Nanobody binder design against a recombinase catalytic domain: a review of the candidates

The target is a resolvase/invertase-type recombinase catalytic domain-containing protein from Pseudonocardiaceae.

Target sequence: MSNLKPLAYGYLRLSPEIDDGTVRVIELKVKQHAEALGYEFATYFYEDGSGCFSAWNELLTEVQRADAHHVIVPSLDHLTSHPILRLSLLQRAQEAKVEVHELSDE

Starting nanobody, numbered sequentially along the chain: QVQLQESGGGLVQAGGSLRLSCAASGGSSSRLVRAWFRQAPGKAREFAAGISPFGSEIDYEDSVKGRFTISRDNAKNTMYLQMNSLKPEDTAVYYCAAQKRLSFIGASPEELYDYWGKGTQVTVSS

Predicted starting complex, target first:
């Protein structure tokens, strides 16, 4: 039952006000992007609110466990909008040999 | 702690329909309810259908594809399983299941699920 395609994961930060329909549109775009890049889509990790990175840390643990190297985000603002913190989080991903992919520029 | 309660099971003739509900309570429970499993007499519990926290990803065990429809209403903390064209081999106890940290869709091992309902019996007669 092995899958020959590399795995990719989604990471989404949810605002408290976001409705389910909007999340579903974003999820579809993330999965379609992973598939367009040639990856097998695994699952989504969700960060609930601002200032929290527990799901990001769990995601990095899971990609290491699965020997995966790809994370799709809608934009880097889903990781953080804070520029210095963003660099630190991306360096952590790079150290875990994870490439972070954004959807198209918007 | 998430608490799960199934309802809607019963006796039905082959070719009939049932709709199962899984009510969740506690915490952010609407996002945690992921899947229906079923256990036929004398068999291991097996995955039947799964749905991602917001409904964008759905997967079915092959034997139920096209007959079963999973859905969720997060405002009501409820997951549903609409079962049409029922067959005697669908006879089983149906369980809803939830987890917090991992949401794979598909035939996920039951060991990945942290919370389980008590089950509801579905019996399909010939």
């Amino acid at each position: 039952m092995s899958n020959l395609k590399p795995l990719a994961y989604g990471y989404l930060r949810l605002s408290p006000e976001i409705d389910d329909g909007t999340v579903r549109v974003i999820e579809l775009k993330v999965k379609q992007h992973a598939e367009a890049l040639g990856y097998e889509f695994a699952t989504y990790f969700y960060e609930d609110g601002s200032g929290c990175f527990s799901a990001w840390n769990e995601l990095l643990t899971e990609v290491q466990r699965a020997d995966a190297h790809h994370v799709i985000v809608p934009s880097l603002d889903h990781l953080t909008s804070h520029p210095i913190l963003r660099l630190s989080l991306l360096q952590r991903a790079q150290e875990a040999k994870v490439e972070v992919h954004e959807l198209s520029d918007e | 702690q998430v608490q799960l309660q199934e309802s809607g099971g019963g006796l039905v003739q082959a070719g009939g329909s049932l709709r199962l509900s899984c009510a969740a309570s506690g915490g952010s429970s609407s996002r945690l309810v992921r899947a229906w499993f079923r256990q036929a007499p004398g068999k291991a519990r097996e995955f039947a259908a799964g749905i991602s926290p917001f409904g964008s990803e759905i997967d079915y065990e092959d034997s139920v594809k096209g007959r079963f429809t999973i859905s969720r209403d997060n405002a009501k903390n409820t997951m549903y399983l609409q079962m049409n064209s029922l067959k005697p081999e669908d006879t089983a106890v149906y369980y809803c299941a939830a987890q917090k940290r991992l949401s794979f869709i598909g035939a996920s091992p039951e060991e990945l699920y942290d919370y389980w309902g008590k089950g509801t019996q579905v019996t399909v007669s010939s």

Structures and binding changes alike are computed here; none has been confirmed by measurement.

1. The first candidate makes two changes to the starting design, R31K + S56P, in CDR1 and CDR2. The starting design has no trustworthy predicted placement on the target, so what binder Arg31 and Ser56 touch is unknown. Computed binding goes down, and the starting design remains the parent. The candidate cannot be placed reliably either. Lysine keeps the positive charge of arginine, while proline removes serine's hydroxyl, but nothing here separates the two effects.

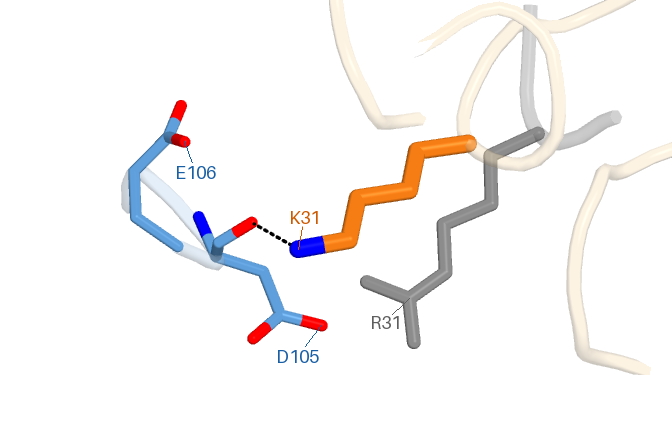
R31K, with the old side chain in gray, the new one in orange and target residues Asp105 and Glu106 in blue; the old binder is laid onto the new pose. The close-ups each come from a single predicted structure, whose polar contacts are dashed; the text goes by what most predictions agree on, which may be fewer bonds.

2. The next change is I105L, in CDR3, again on the starting design, where the contacts of binder Ile105 are unknown. Predicted affinity is higher, and this candidate becomes the parent. It can now be placed with confidence, and binder Leu105 rests against target Glu62. Leucine and isoleucine match in size and greasiness and differ in shape, so shape may matter, though the contacts cannot prove it.

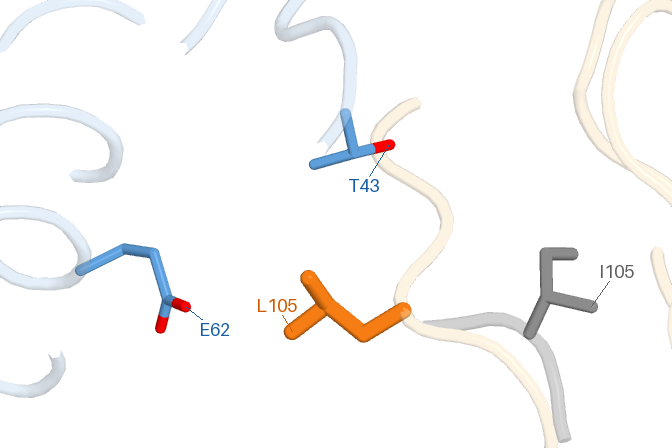
I105L beside target residues Thr43 and Glu62, with the old binder laid onto the new pose.

3. R101P changes a CDR3 residue that, in the parent, lies against target Glu58. Predicted binding is reduced, and the parent stays. The candidate's placement is uncertain, so no new contact can be named. Proline has no charge to offer the acidic Glu58, which may be part of the cost in this background.

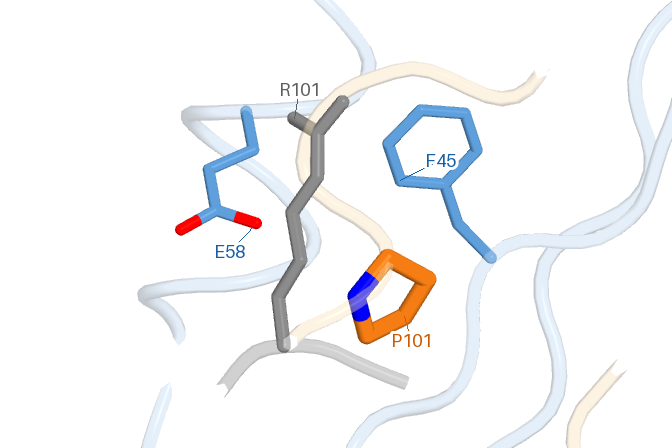
R101P near target residues Phe45 and Glu58, with the variant laid onto the earlier design's pose.

4. Three changes come together in G55P + S56V + R101N. In the parent, binder Gly55 makes only slight contact with target Arg24, Ser56 hydrogen-bonds to target Glu27, and Arg101 lies against target Glu58. Predicted affinity falls a great deal, and the parent is kept. No reliable pose emerges. Valine cannot replace serine's side-chain hydrogen bond, a plausible loss, but the three changes cannot be told apart.

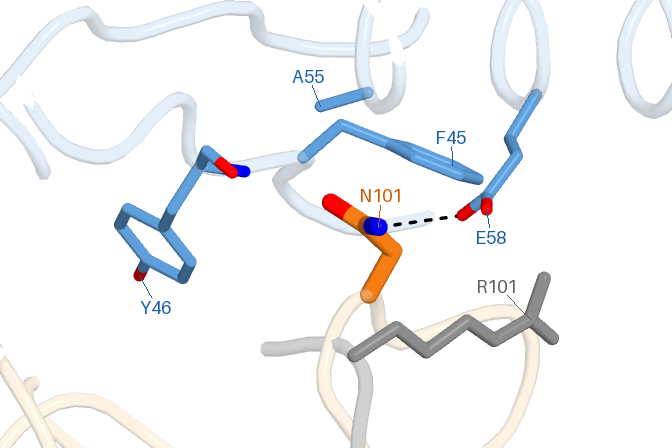
R101N near target residues Phe45, Tyr46, Ala55 and Glu58.

5. R101Y takes the same CDR3 arginine, next to target Glu58, and makes it aromatic. Computed binding drops sharply, so the parent stands. The new tyrosine has no dependable placement. It is large but uncharged, and losing the positive charge beside Glu58 may contribute.

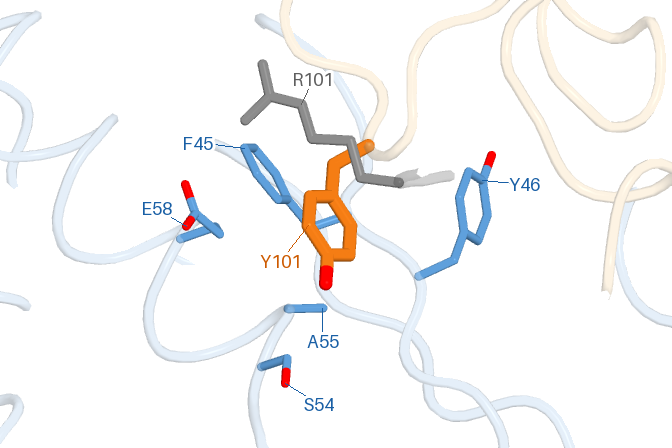
R101Y near target residues Phe45, Tyr46, Ser54, Ala55 and Glu58.

6. F54P + S103F alters CDR2 and CDR3. In the parent, binder Phe54 is in contact with target Leu14, Asp20, Val23, Glu27 and Tyr46, while Ser103 sits against target Phe45. Predicted binding is much reduced, and the parent remains. The pose is no longer confident. Proline is far smaller than phenylalanine and has no aromatic ring, a likely handicap at a position with so many neighbors, though S103F may share the blame.

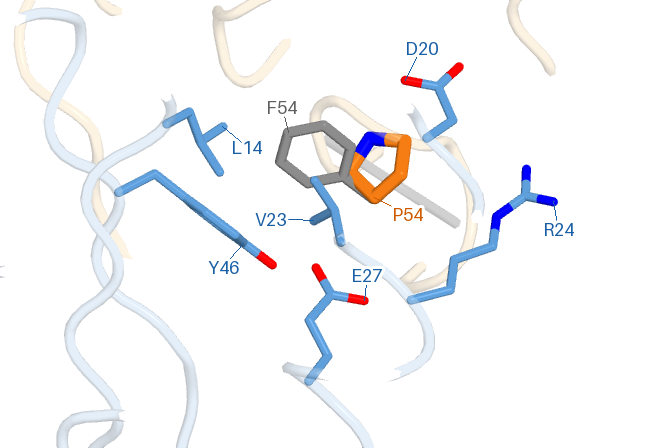
F54P near target residues Leu14, Asp20, Val23, Arg24, Glu27 and Tyr46.

7. F54Y + R101H + L105N touches three contact positions at once: binder Phe54 with the five target neighbors just listed, Arg101 against Glu58, and Leu105 against Glu62. Predicted affinity is far lower, leaving the parent in place. Again the model cannot settle on a pose. Tyrosine adds a polar hydroxyl to the ring, and asparagine swaps a greasy side chain for a polar one; either could hurt, and the trial does not say which does.

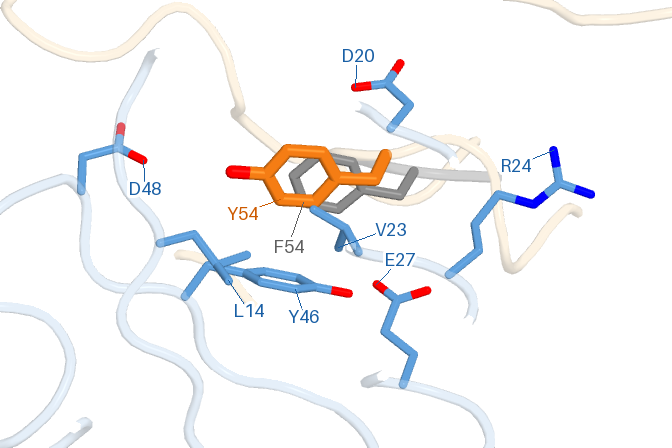
F54Y near target residues Leu14, Asp20, Val23, Arg24, Glu27, Tyr46 and Asp48.

8. S28L + P53H + S56K spans CDR1 and CDR2. In the parent, binder Ser28 has no steady contact, Pro53 lies on target Tyr46, and Ser56 hydrogen-bonds to target Glu27. Computed binding falls heavily, and the parent is retained. No new contacts can be read with confidence. Lysine's charge might be expected to suit Glu27, but its long side chain may not fit where serine did.

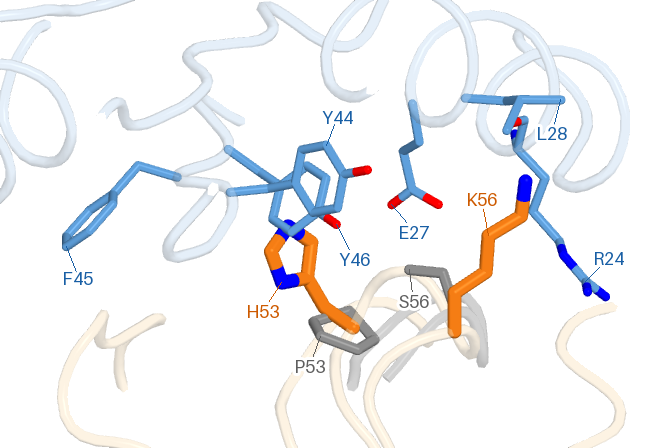
S56K and P53H near target residues Arg24, Glu27, Leu28, Tyr44, Phe45 and Tyr46, with the variant laid onto the earlier design's pose.

9. S56Y is a single change at the CDR2 serine that hydrogen-bonds to target Glu27. Predicted affinity decreases by a wide margin, and the parent carries on. The candidate has no trusted pose. Tyrosine keeps a hydroxyl but is much bulkier, so size is the likelier problem.

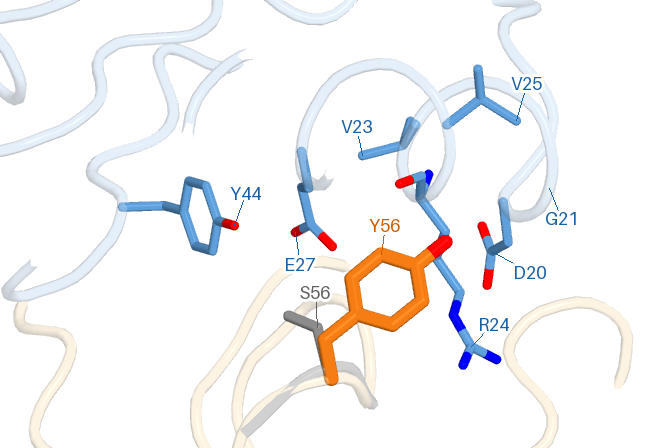
S56Y near target residues Asp20, Gly21, Val23, Arg24, Val25, Glu27 and Tyr44, with the variant laid onto the earlier design's pose.

10. S56N tests the same serine, and its bond to target Glu27, with another polar side chain. Predicted binding is again much reduced, and the parent is unchanged. The pose is uncertain here too. Asparagine can also hydrogen-bond, so polarity alone does not seem to be enough; its larger size may count against it.

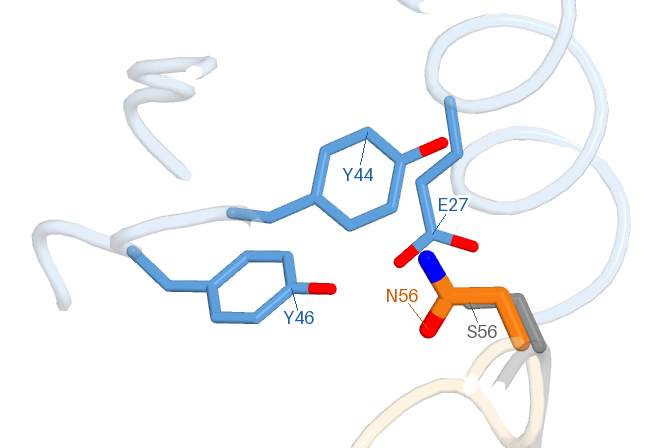
S56N near target residues Glu27, Tyr44 and Tyr46, with the variant laid onto the earlier design's pose.

11. F54M isolates the CDR2 phenylalanine that contacts target Leu14, Asp20, Val23, Glu27 and Tyr46. Computed binding goes down steeply, and the parent holds. Methionine's contacts cannot be placed reliably. It is hydrophobic and fairly large but lacks an aromatic ring, which suggests that greasiness alone does not serve here.

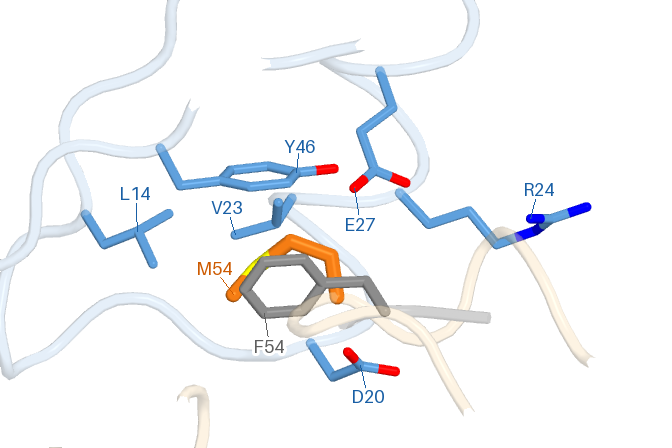
F54M near target residues Leu14, Asp20, Val23, Arg24, Glu27 and Tyr46.

12. S56A + Q99R + R101P combines a CDR2 change with two in CDR3. In the parent, binder Ser56 hydrogen-bonds to target Glu27, Gln99 has no steady contact, and Arg101 lies against target Glu58. Predicted affinity is far higher, and this candidate becomes the parent. Binder Ala56 only grazes target Glu27 and Tyr44, Arg99 still has no steady contact, and Pro101 now lies on target Tyr46. Elsewhere, binder Arg31 gains a hydrogen bond to the backbone of target Ser15, and Phe54 reaches target Arg24; Glu57 leaves target Tyr44, and a backbone hydrogen bond from Phe104 to target Thr43 disappears. R101P alone lowered predicted binding earlier, so the gain depends on its companions or its context. Small, uncharged side chains may suit this rearranged surface.

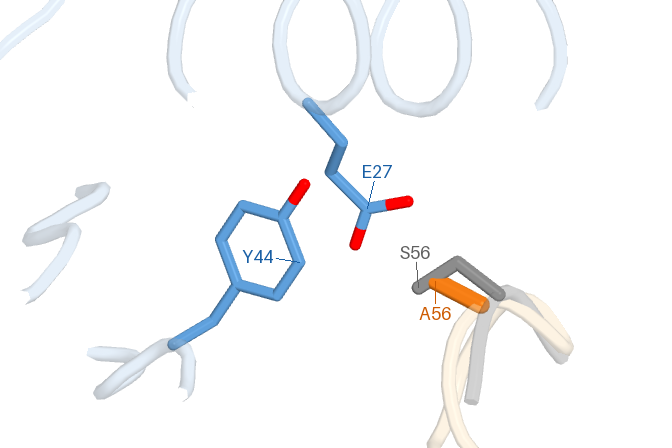
S56A near target residues Glu27 and Tyr44.

13. S30E + F54Y + E57L is built on the new parent. There, binder Ser30 has no steady contact, Phe54 touches target Leu14, Asp20, Val23, Arg24, Glu27 and Tyr46, and Glu57 both hydrogen-bonds to and packs against target Thr43. Predicted binding is greatly reduced, so the parent stays. The confident pose is gone. Leucine cannot keep glutamate's side-chain hydrogen bond, one possible cost among three changes.

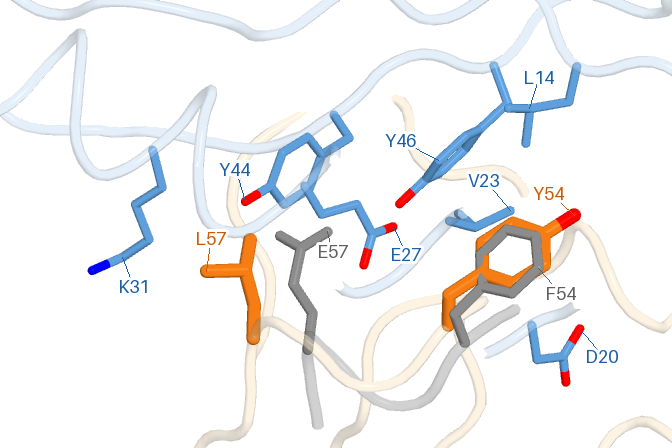
F54Y and E57L near target residues Leu14, Asp20, Val23, Glu27, Lys31, Tyr44 and Tyr46.

14. A56T + P101R + L102K adds polar or charged groups at three positions. In the parent, binder Ala56 grazes target Glu27 and Tyr44, Pro101 lies on target Tyr46, and Leu102 shares a backbone-to-backbone hydrogen bond with Tyr46 while packing on target Ala55. Predicted affinity falls far, and the parent is kept. Yet contacts appear: Thr56 hydrogen-bonds to Glu27 and packs on Arg24, Arg101 forms a salt bridge with Glu58, and Lys102 forms one with Asp48 while keeping its backbone bond. Meanwhile binder Leu105 loses target Glu62, and Phe54 trades its packing on Arg24 for a backbone hydrogen bond to it. The contact list does not explain the size of the drop; new charge pairs evidently do not guarantee a gain in the model.

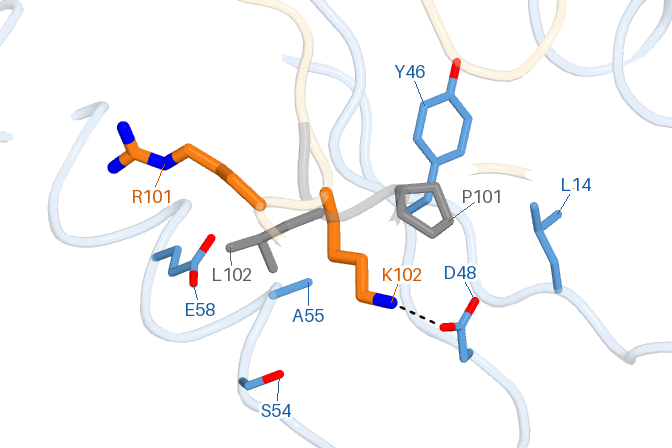
L102K and P101R near target residues Leu14, Tyr46, Asp48, Ser54, Ala55 and Glu58.

15. P109R + L112K changes two CDR3 residues with no steady target contact in the parent. Computed binding goes up, and this candidate becomes the parent. Neither Arg109 nor Lys112 gains a steady contact, so the contacts do not explain the result. Both add positive charge, and the target sequence is rich in acidic residues, so a general attraction is possible but unproven.

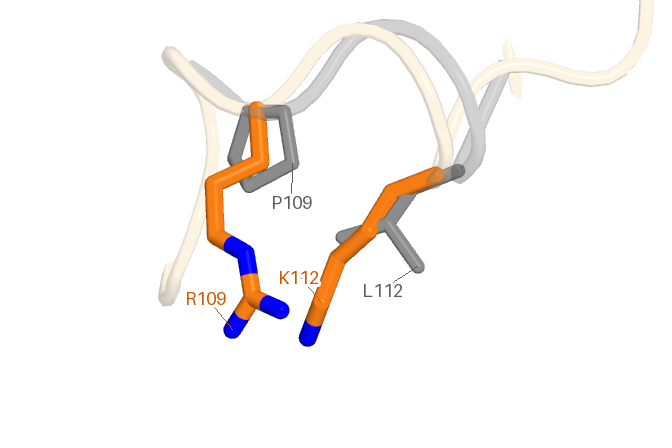
P109R and L112K, with no target residue close enough to be drawn.

16. P53R replaces the CDR2 proline that lies on target Tyr46. Predicted binding is reduced, and the parent remains. Binder Arg53 still packs on Tyr46 and adds a salt bridge with target Asp48, but Arg31 loses its hydrogen bond to the backbone of target Ser15, and Pro101 comes away from Tyr46. The new charge pair may simply not repay those losses.

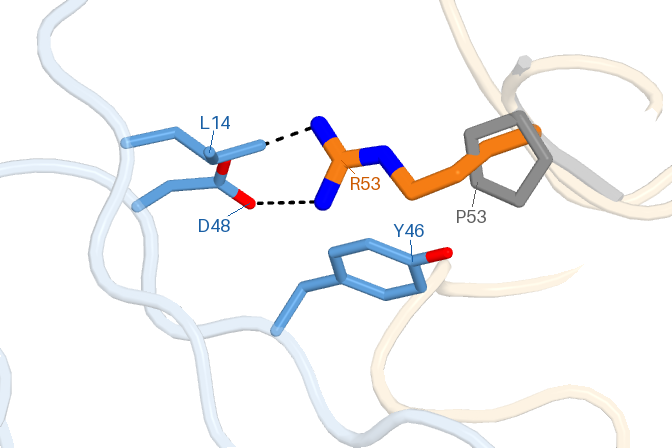
P53R near target residues Leu14, Tyr46 and Asp48.

17. F54I + L105F pairs CDR2 with CDR3. In the parent, binder Phe54 contacts target Leu14, Asp20, Val23, Arg24, Glu27 and Tyr46, and Leu105 packs on target Thr43, Phe45 and Glu62. Predicted affinity is far lower, and the parent stands. Ile54 loses Leu14 and Tyr46, Phe105 keeps only a slight touch on Glu62, and binder Glu57 no longer packs on Thr43. Arg31 gains Leu14 and Pro101 gains Asp48. Isoleucine is smaller than phenylalanine and not aromatic, which fits its shorter reach, but the two changes share the result.

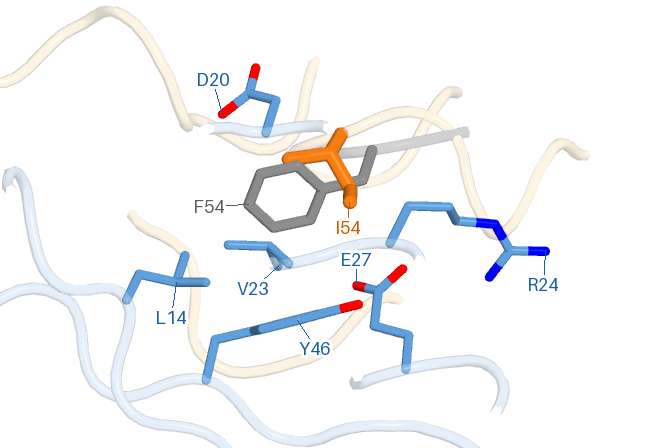
F54I near target residues Leu14, Asp20, Val23, Arg24, Glu27 and Tyr46.

18. A56S + L102R + S103T starts from binder Ala56 grazing target Glu27 and Tyr44, Leu102 bonded through its backbone to Tyr46 and packed on Ser54, Ala55 and Glu58, and Ser103 against Phe45. Predicted binding is essentially unchanged, and the parent is retained. Ser56 hydrogen-bonds to Glu27 and packs on Arg24, Arg102 adds a hydrogen bond to Ser54 and a salt bridge with Glu58, and Thr103 hydrogen-bonds to the backbone of Tyr44. Against that, Leu105 loses Thr43 and Phe45, and Phe54 loses Arg24. Gains and losses may roughly cancel.

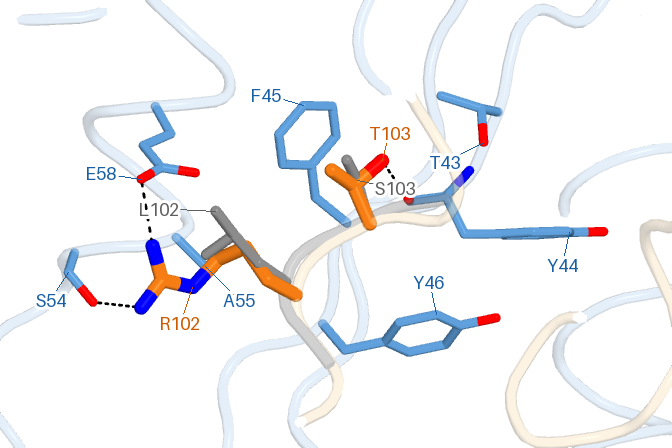
L102R and S103T near target residues Thr43, Tyr44, Phe45, Tyr46, Ser54, Ala55 and Glu58.

19. A56Y + P101F puts aromatic rings at two positions, where the parent's Ala56 grazes target Glu27 and Tyr44 and its Pro101 lies on target Tyr46. Computed binding falls strongly, and the parent is kept. Tyr56 packs on target Arg24 and Glu27 and hydrogen-bonds to Glu27, while Phe101 stays on Tyr46. However, binder Arg31 swaps its salt bridge with target Asp20 for packing on Leu14, Pro53 leaves Tyr46, and Phe54 leaves Arg24. The added bulk may disturb these neighbors.

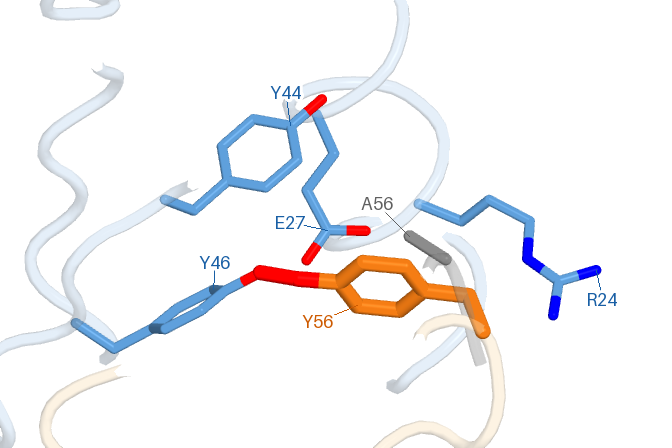
A56Y near target residues Arg24, Glu27, Tyr44 and Tyr46.

The overall best is the candidate from paragraph 15, which carries I105L + S56A + Q99R + R101P + P109R + L112K. Its predicted binding is far better than that of the starting design.

Final nanobody: QVQLQESGGGLVQAGGSLRLSCAASGGSSSRLVRAWFRQAPGKAREFAAGISPFGAEIDYEDSVKGRFTISRDNAKNTMYLQMNSLKPEDTAVYYCAARKPLSFLGASREEKYDYWGKGTQVTVSS

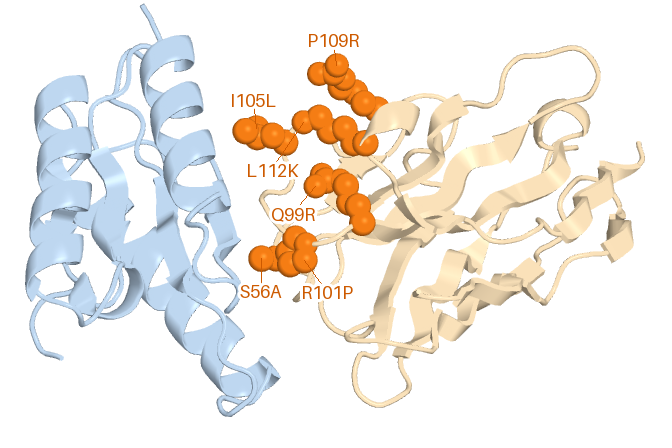
The whole final complex, with the target in pale blue, the binder in pale orange and the side chains that differ from the start as orange spheres.

The predictions favor a binder that builds on Phe54. This position wants a large, flat aromatic side chain without added polarity: methionine alone is predicted to be much worse, and proline, tyrosine and isoleucine all appear in candidates that fall far. Position 56 favors something small. Alanine belongs to the best design and serine to a candidate that merely holds level, while tyrosine and asparagine fail badly in the model on their own, even though both can hydrogen-bond.

In CDR3, leucine at 105 is favored over isoleucine; asparagine and phenylalanine occur only in mixed candidates that drop. Position 101 depends on context: proline is worse alone in the earlier background but part of the large combined gain, so it is best kept with its companions. Leu102 and Ser103 tolerate arginine and threonine together without a predicted gain. Pro53 is better left alone, since arginine lowers computed binding despite a new salt bridge.

Arg31, with its acidic partner Asp20, and Glu57, with Thr43, look worth keeping, though their replacements were tried only in company. Positive charge at 109 and 112 is favored as a pair, for reasons the contacts do not show. Above all, avoid bulk at 56, avoid losing the aromatic ring at 54, and do not count a new salt bridge or hydrogen bond as a gain until its effect on the neighboring contacts is clear.